Designing a minibinder against an EthD domain-containing protein

The surface covered by the binder was a helical stretch of the target together with the strands beside it, a patch where hydrophobic side chains lay among charged ones. The target was an EthD domain-containing protein from Mycosphaerellales, and the binder was a helical miniprotein of 84 residues.

Target sequence: MPPPTYTLTILYPAGTTFNMPYYLSTHMPLAEKHWKPYGAQSWKVVQLPHDAPYCVQATVKWGSREEFLKALAGPEVEEIKGDVKNFSDREPIMLVGEVVGSSS

Starting binder: SSSAFGFSEDEEILLRAMRAFFKTGPKSPRSFREVLKILKEIAKRPSRDARDLLYIAVDILLDHSEGVSEEDKREVEEVRESLQ

Computed backbone of the complex, before any changes:
């Protein structure tokens, strides 16, 4: 049986000065380019309501925890992390976990 | 950093070591030996959570072992064997 998929969730705090056009047109494609060879599969970005504790949520689906860990150990992550200052004045919070159930 | 993911201290050390290895150049036998020392230390008492990264780090070192002494390669293999 294949290993469970793995989800990276990225949350930017409420009050962040956030450049959504840059994020969608530049940052997420940059991350996809670097992470796809490691097993990143898809991403989604949600603009959260202004009264929520976070303003932006992104999710990245990975084929497995092992693939995710290899991506983090690789050299490409430094460029991705270094790009955050170009669209956000705050560091994100990151959550990770195995998918233990889904409708698809 | 890596601590935002809830990684253990050993996992954070391994991730930083591997990123530094790539930054300073995987063609350096000195960089290889520096990472190998870290792997050997962590592998003495590997936490359950660190085992995956230890295996990953071993694979990365072996994939970048061109020009590295046979003794250093053997030591990496010994770390892998010790994790079983």
């Amino acid at each position: 049986m294949p290993p469970p998929t793995y989800t990276l969730t990225i949350l930017y705090p409420a009050g962040t000065t956030f450049n959504m056009p840059y994020y969608l047109s530049t940052h997420m494609p940059l991350a996809e380019k670097h992470w796809k060879p490691y097993g990143a599969q898809s991403w989604k970005v949600v603009q959260l309501p202004h009264d929520a504790p976070y303003c932006v949520q992104a999710t990245v689906k990975w084929g497995s925890r092992e693939e995710f860990l290899k991506a983090l150990a690789g050299p490409e992550v430094e460029e991705i992390k270094g790009d955050v200052k170009n669209f956000s004045d705050r560091e994100p919070i990151m959550l990770v976990g195995e998918v233990v159930g889904s409708s698809s | 950093s890596s601590s935002a993911f809830g990684f253990s201290e050993d996992e954070e050390i391994l991730l930083r070591a591997m990123r530094a290895f790539f930054k300073t150049g995987p063609k350096s036998p000195r960089s290889f030996r520096e990472v190998l020392k870290i792997l050997k230390e962590i592998a003495k008492r590997p936490s359950r959570d660190a085992r995956d990264l230890l295996y990953i780090a071993v694979d990365i070192l072996l994939d970048h072992s061109e020009g590295v002494s046979e003794e250093d390669k053997r030591e990496v293999e010994e770390v892998r064997e010790s994790l079983q």

All structures and effects on binding described here were inferred by computation, and none was measured. Each design was made from the current lead, initially the starting binder, and compared with it. Edits always refer to binder residues.

1. The first design was A4W + L15F. In the binder's N-terminal loop, A4 only grazed target M94, while L15 in helix 1 lay against target L72 and A73. Predicted affinity rose, and this design became the current lead. W4 spread across target K81, V84, E91, P92 and M94, hydrogen bonding to E91 and, backbone to backbone, to M94. F15 kept the leucine's partners, and binder L53 lost its packing against target L69. The broad indole probably covered surface that alanine could not reach, although neither edit was tested alone.

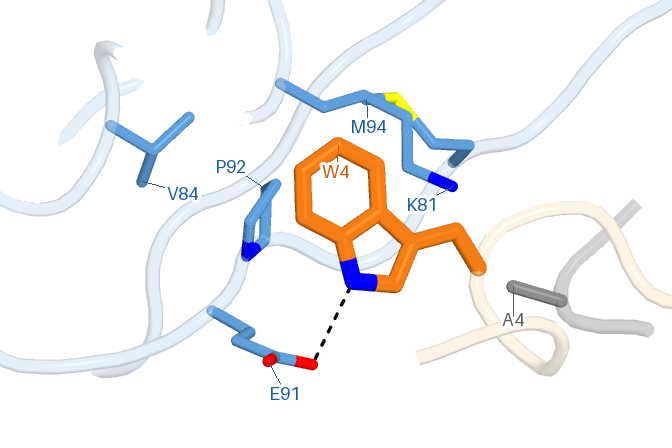
A4W beside target K81, V84, E91, P92 and M94, with the old side chain gray, the new one orange and target residues blue. Here and below, any dashes link polar atoms that lie close in one sampled model; only those that persist from model to model count as bonds in the text.

2. F7D + F22L altered loop residue F7, which touched target L69 and L72, and F22 of helix 1, which touched target G74 and P75. The pair was predicted to destabilize the complex greatly. D7 found no lasting partner, L22 kept only P75, and the binder shifted, taking W4 off target E91 and P92. A carboxylate is a poor cover for two leucines, a likely contributor to the loss.

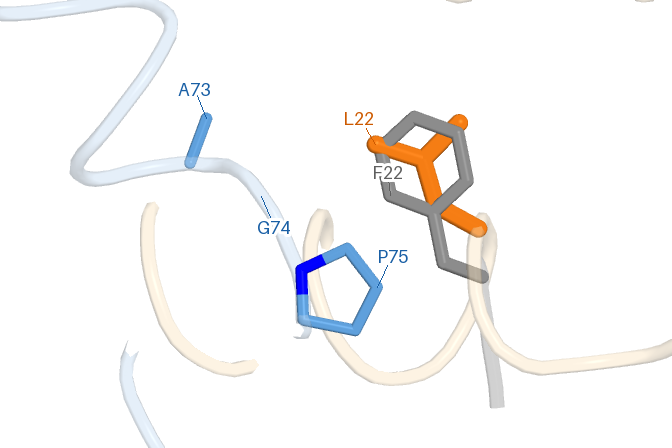
F22L beside target A73, G74 and P75.

3. F15R replaced the ring resting on target L72 and A73. Predicted affinity fell sharply, and the binder could no longer be placed reliably. Burying a charge against these nonpolar residues was probably too costly.

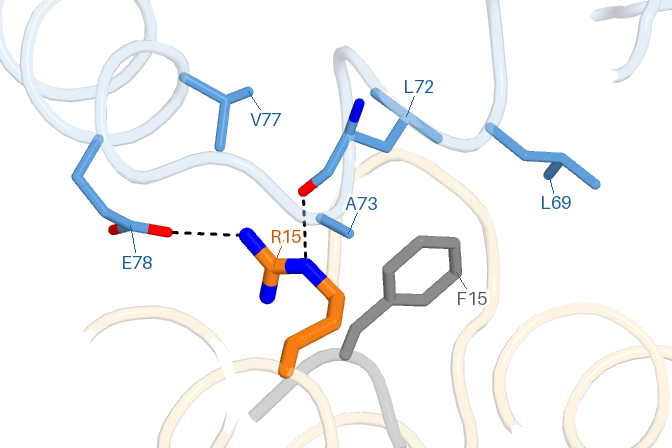
F15R with target L69, L72, A73, V77 and E78.

4. F15E put the opposite charge against the same target residues, L72 and A73. This too was expected to reduce affinity greatly, and no dependable binding mode emerged. Since both charges fared badly, the site appeared to need a nonpolar side chain.

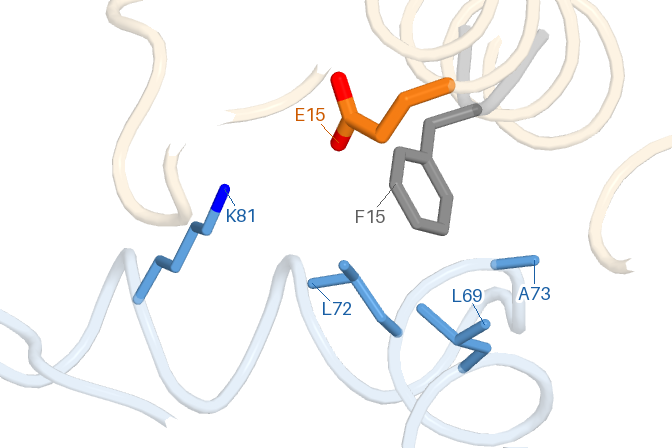
F15E with target L69, L72, A73 and K81.

5. Next came R19Y + F22L, both in helix 1. R19 hydrogen bonded to the backbone of target L72 and lay along V77 and E78, near the like charge of K81; F22 covered target G74 and P75. Predicted affinity fell steeply, leaving the binder's position uncertain. Tyrosine may have lacked the flexible reach that let arginine find the backbone, but F22L could also have contributed.

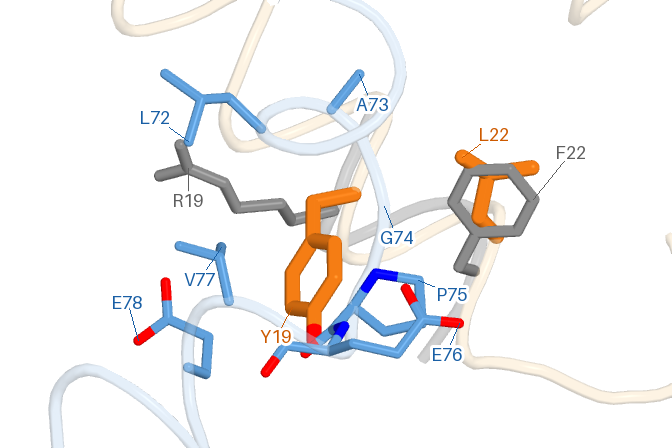
R19Y + F22L, laid onto the earlier design's pose, along target L72 to E78.

6. W4L + I56R changed the tryptophan spanning target K81, V84, E91, P92 and M94, and the helix 3 isoleucine touching target E66, L69 and K70. A large destabilization was predicted, with no trustworthy model of the complex. Leucine offers less surface and no side-chain hydrogen bond, while arginine would bring positive charge near K70; either might have been responsible.

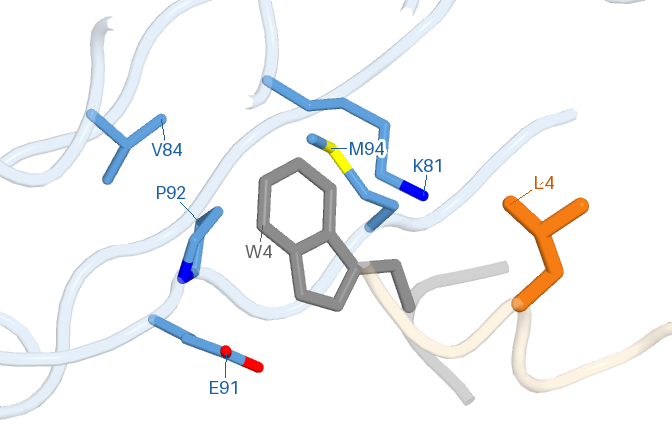
W4L, laid onto the earlier design's pose, with target K81, V84, E91, P92 and M94.

7. D52T removed a helix 3 aspartate that formed a salt bridge with target R65. Predicted affinity was essentially unchanged, and the current lead was kept. T52 hydrogen bonded to R65 and touched target L69, which perhaps made up for the lost charge pair.

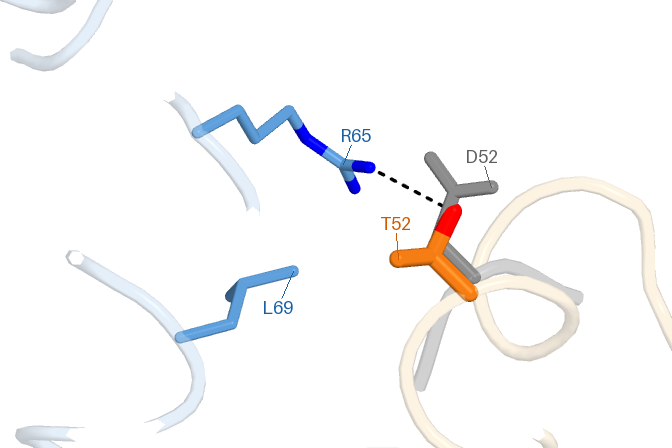
D52T beside target R65 and L69.

8. In F5S + I60L, the loop residue F5 had been nestled among target L8, F68, L72, M94 and V96, whereas I60 of helix 3 only brushed target A73. The design was expected to reduce affinity greatly. S5 made just a backbone hydrogen bond with M94, and L60 had no persistent contact. W4 moved onto target L8 and L72, abandoning K81 and E91. The loop seemed to rearrange to fill the hydrophobic pocket that F5 had left.

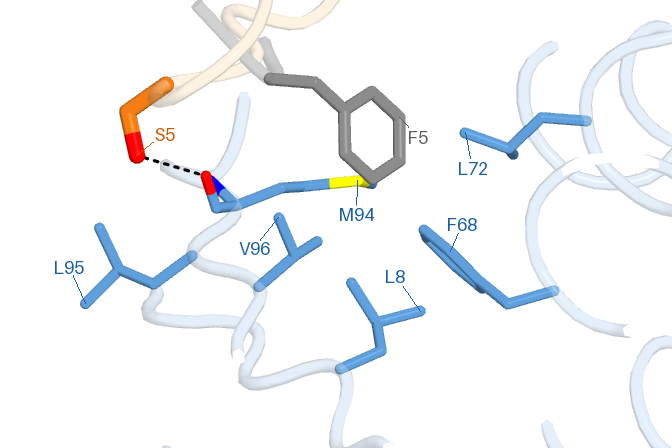
F5S with target L8, F68, L72, M94, L95 and V96.

9. F22Q exchanged the ring over target G74 and P75 for an amide. The edit was predicted to stabilize the complex and joined the current lead. Q22 still touched P75 and added a hydrogen bond to the backbone of target A73, which R19 now also contacted. W4 gave up its packing on target E91 and its backbone bond to M94. Backbone carbonyls at a helix end often lack partners, so a donor probably suited this spot better than a ring.

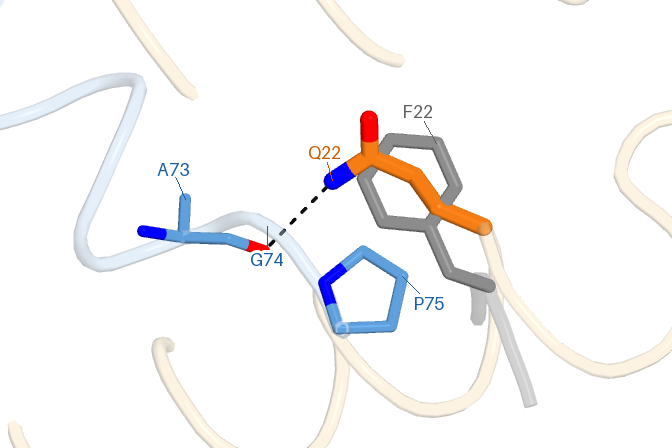
F22Q beside target A73, G74 and P75.

10. I38T + D52E combined an edit in helix 2, where I38 had no regular contact with the target, with a lengthening of the acid paired with target R65. Predicted affinity rose, and both edits were carried forward. E52 kept the salt bridge and lay against R65 and target L69, while T38 remained out of contact. The extra methylene plausibly allowed charge pairing and nonpolar contact together, though an indirect effect of T38 could not be excluded.

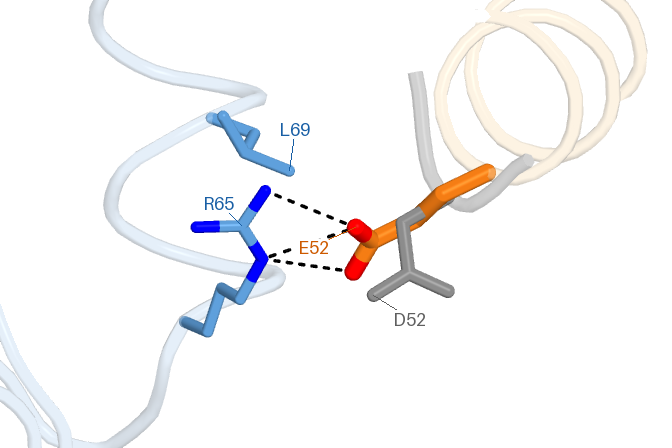
D52E beside target R65 and L69.

11. Both edits of L53F + D59L lay in helix 3. L53 scarcely reached target L69, and D59 formed a salt bridge with target K70 while sitting near the like-charged E66. The outcome was a large fall in predicted affinity. F53 met L69 and L59 rested on K70, but binder F7 lost L69 and binder M18 lost target A73. The missing salt bridge, or displacement by the larger ring, may have outweighed the new contacts.

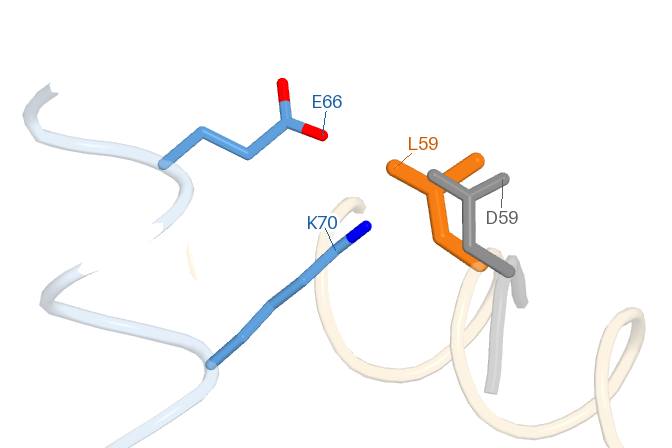
D59L beside target E66 and K70.

12. R19Y + Q22G replaced two hydrogen bond donors. R19 bonded to the target backbone at L72 and A73 and touched P75 and V77; Q22 bonded to the A73 backbone and touched P75. The complex was predicted to be strongly destabilized, and its arrangement could not be established. Losing both polar side chains was a likely cause, and glycine may also have weakened helix 1.

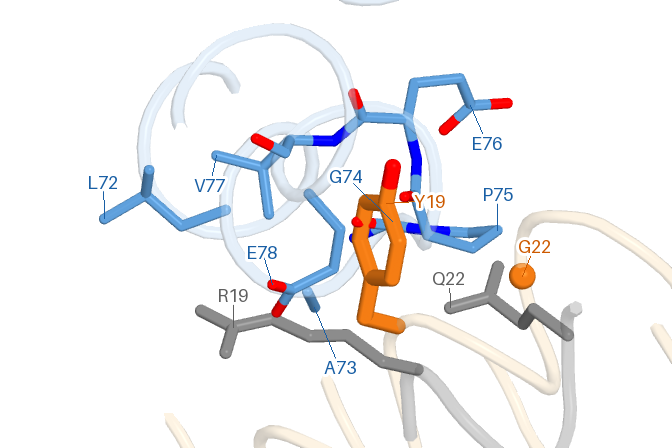
R19Y + Q22G, laid onto the earlier design's pose, along target L72 to E78.

13. Q22R + E52D changed the glutamine bonded to target A73 and shortened the glutamate contacting target R65 and L69. Predicted affinity fell. R22 touched target P75 without the backbone bond, and D52 kept the salt bridge but missed L69. Each edit thus undid an interaction gained earlier, and either loss could explain the decline.

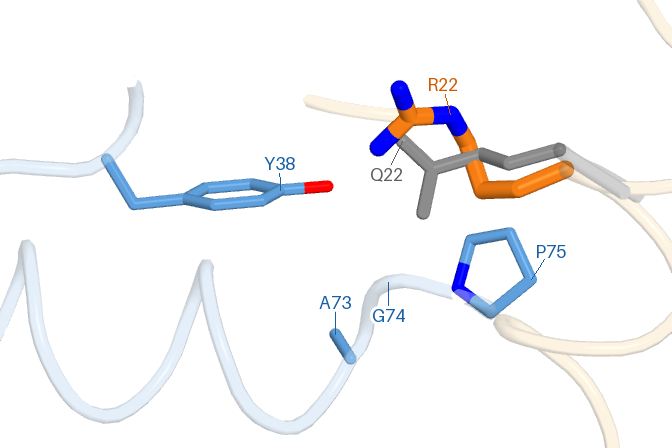
Q22R with target Y38, A73, G74 and P75.

14. R19W + L53A replaced the arginine bonded to the backbone of target L72 and the leucine just brushing target L69. A large reduction in affinity was expected, and the models gave no reliable placement. A bulky, rigid ring at 19 was the more obvious suspect, although L53A might have loosened the binder's own fold.

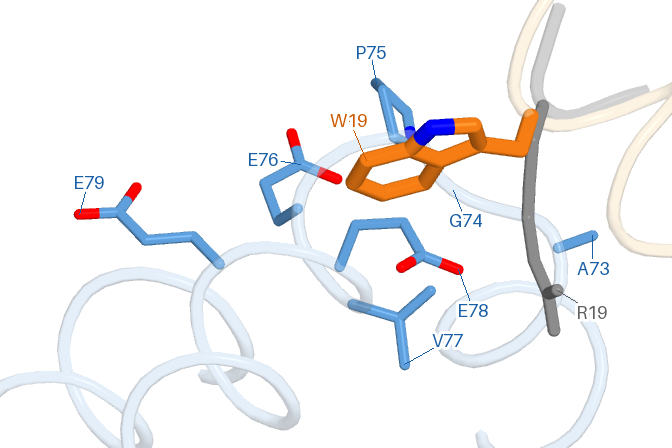
R19W along target A73 to E79.

15. In Q22S + K23D, both original helix 1 residues touched target P75, and Q22 also bonded to the backbone of target A73. These edits were expected to reduce affinity. S22 and D23 both still met P75, but the hydrogen bond was gone. Serine was probably too short to make it; the share of the charge reversal at 23 remained unknown.

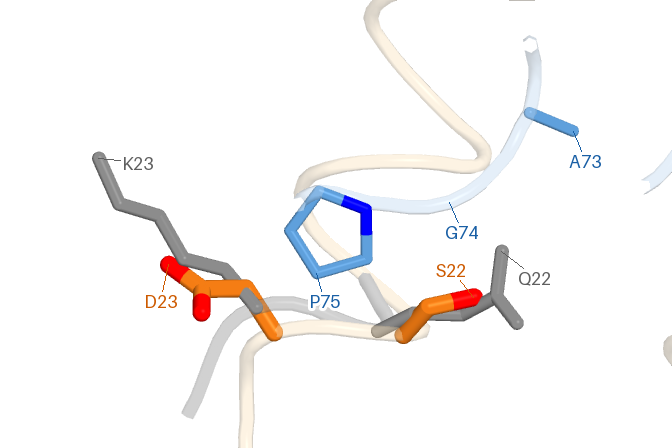
Q22S + K23D beside target A73, G74 and P75.

16. F5K + I56Q altered the ring in the pocket of target L8, F68, L72, M94 and V96, and the isoleucine on target E66, L69 and K70. Predicted affinity dropped sharply. K5 lay outside the pocket against target L95, making backbone bonds to M94 and V96, while W4 left target K81, V84 and E91 for L8, L72 and V96. Q56 bonded to the backbone of E66 and K70. The new hydrogen bonds apparently could not repay the lost hydrophobic contact.

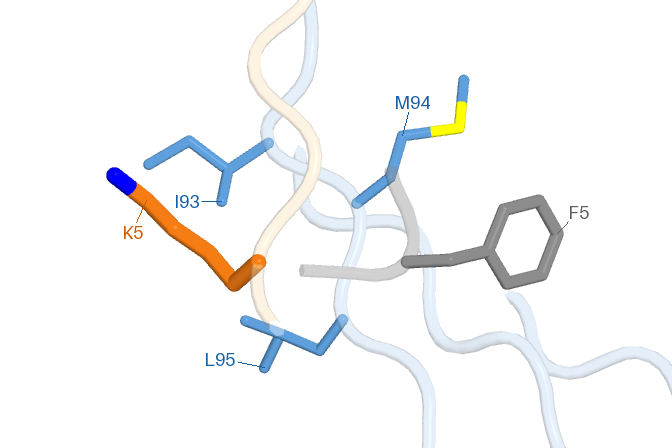
F5K, with the old binder laid onto the new pose, beside target I93, M94 and L95.

17. F15H + Q22D changed the ring on target L72 and A73 and the amide bonded to the A73 backbone. The pair was predicted to destabilize the complex severely, and no clear binding geometry remained. Histidine is more polar than phenylalanine, and ionized aspartate cannot donate to a carbonyl, so both edits may have hurt.

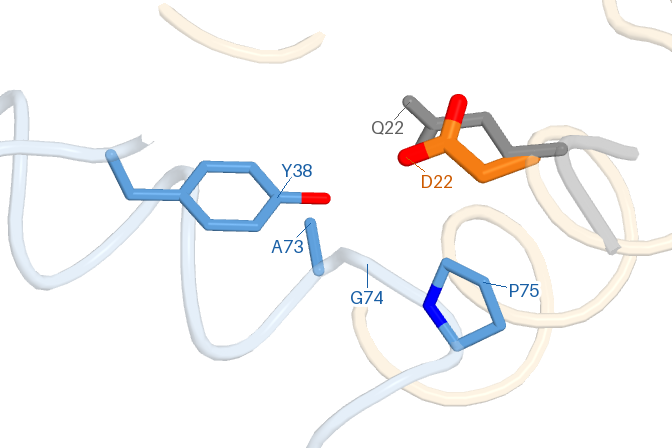
Q22D with target Y38, A73, G74 and P75.

18. F15Y + R19Y placed tyrosines where F15 covered target L72 and A73 and where R19 bonded to their backbone. Predicted affinity fell a long way, with the binder's placement unresolved. Every design containing R19Y had behaved this way, so the result said little about the added hydroxyl at 15.

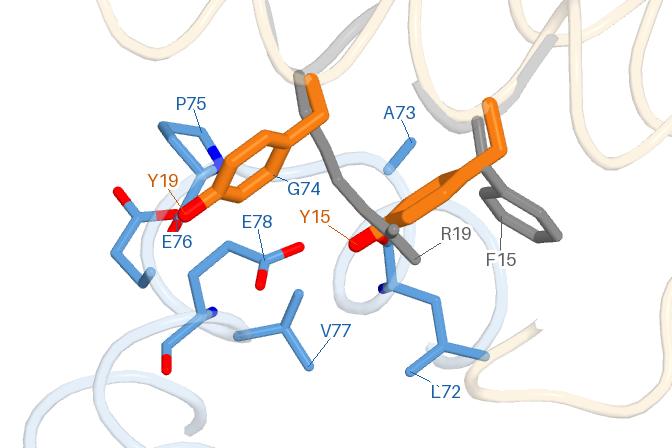
R19Y + F15Y, laid onto the earlier design's pose, along target L72 to E78.

19. F5D + F15I replaced the ring in the target's L8, F68, L72, M94 and V96 pocket and the ring on target L72 and A73. The design was expected to reduce affinity greatly. D5 touched target L95 and made a backbone bond to M94, while I15 kept only L72. W4 again moved toward the pocket, losing target K81, V84 and E91. This recurring rearrangement suggested that the pocket rejected polar side chains, though I15 may have added to the loss.

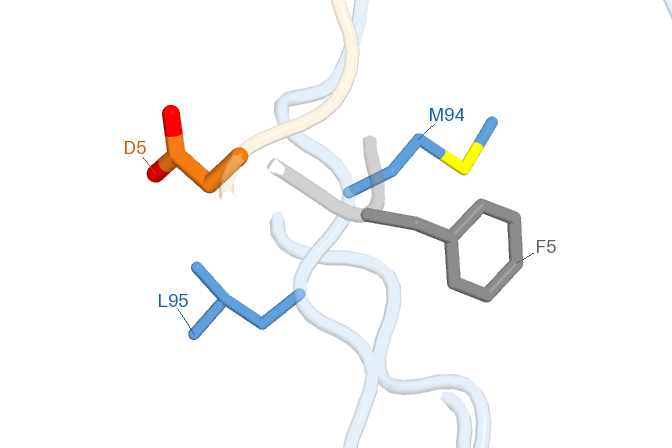
F5D, with the old binder laid onto the new pose, beside target M94 and L95.

The best design overall was design 10, carrying A4W + L15F + F22Q + I38T + D52E. Its interface was modelled with confidence, and its predicted affinity was far above that of the starting binder.

Final binder: SSSWFGFSEDEEILFRAMRAFQKTGPKSPRSFREVLKTLKEIAKRPSRDARELLYIAVDILLDHSEGVSEEDKREVEEVRESLQ

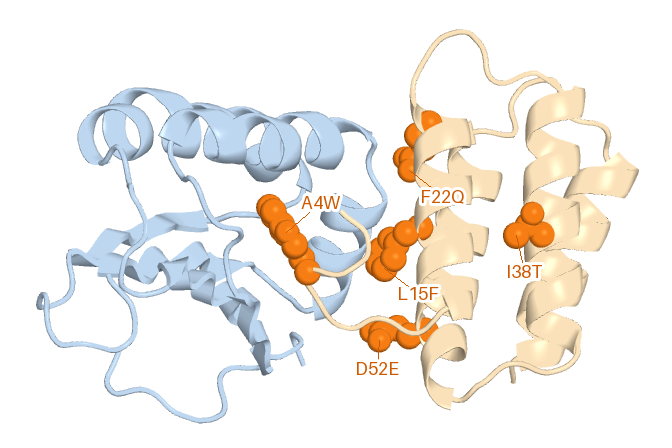
The whole final complex, with the target pale blue, the binder pale orange and side chains that differ from the start as orange spheres.

The predictions favored a hydrophobic center with well-placed polar residues around it. In the binder's loop, that meant phenylalanine at 5 for the pocket around target L8, F68 and M94, tryptophan at 4 for the patch from K81 to M94, and phenylalanine at 7 over L69 and L72. Helix 1 did best with a nonpolar ring at 15 against target L72 and A73, and with long, flexible donors, R19 and Q22, reaching the backbone of those residues. In helix 3, the favored arrangement had E52 meeting target R65 and L69, I56 covering L69, and D59 pairing with K70.

The predictions argued most directly against charge at binder position 15. They also disfavored polar residues at 5 and 7, aromatic rings at 19, and side chains at 22 that missed the backbone of target A73, although most of that evidence came from paired edits.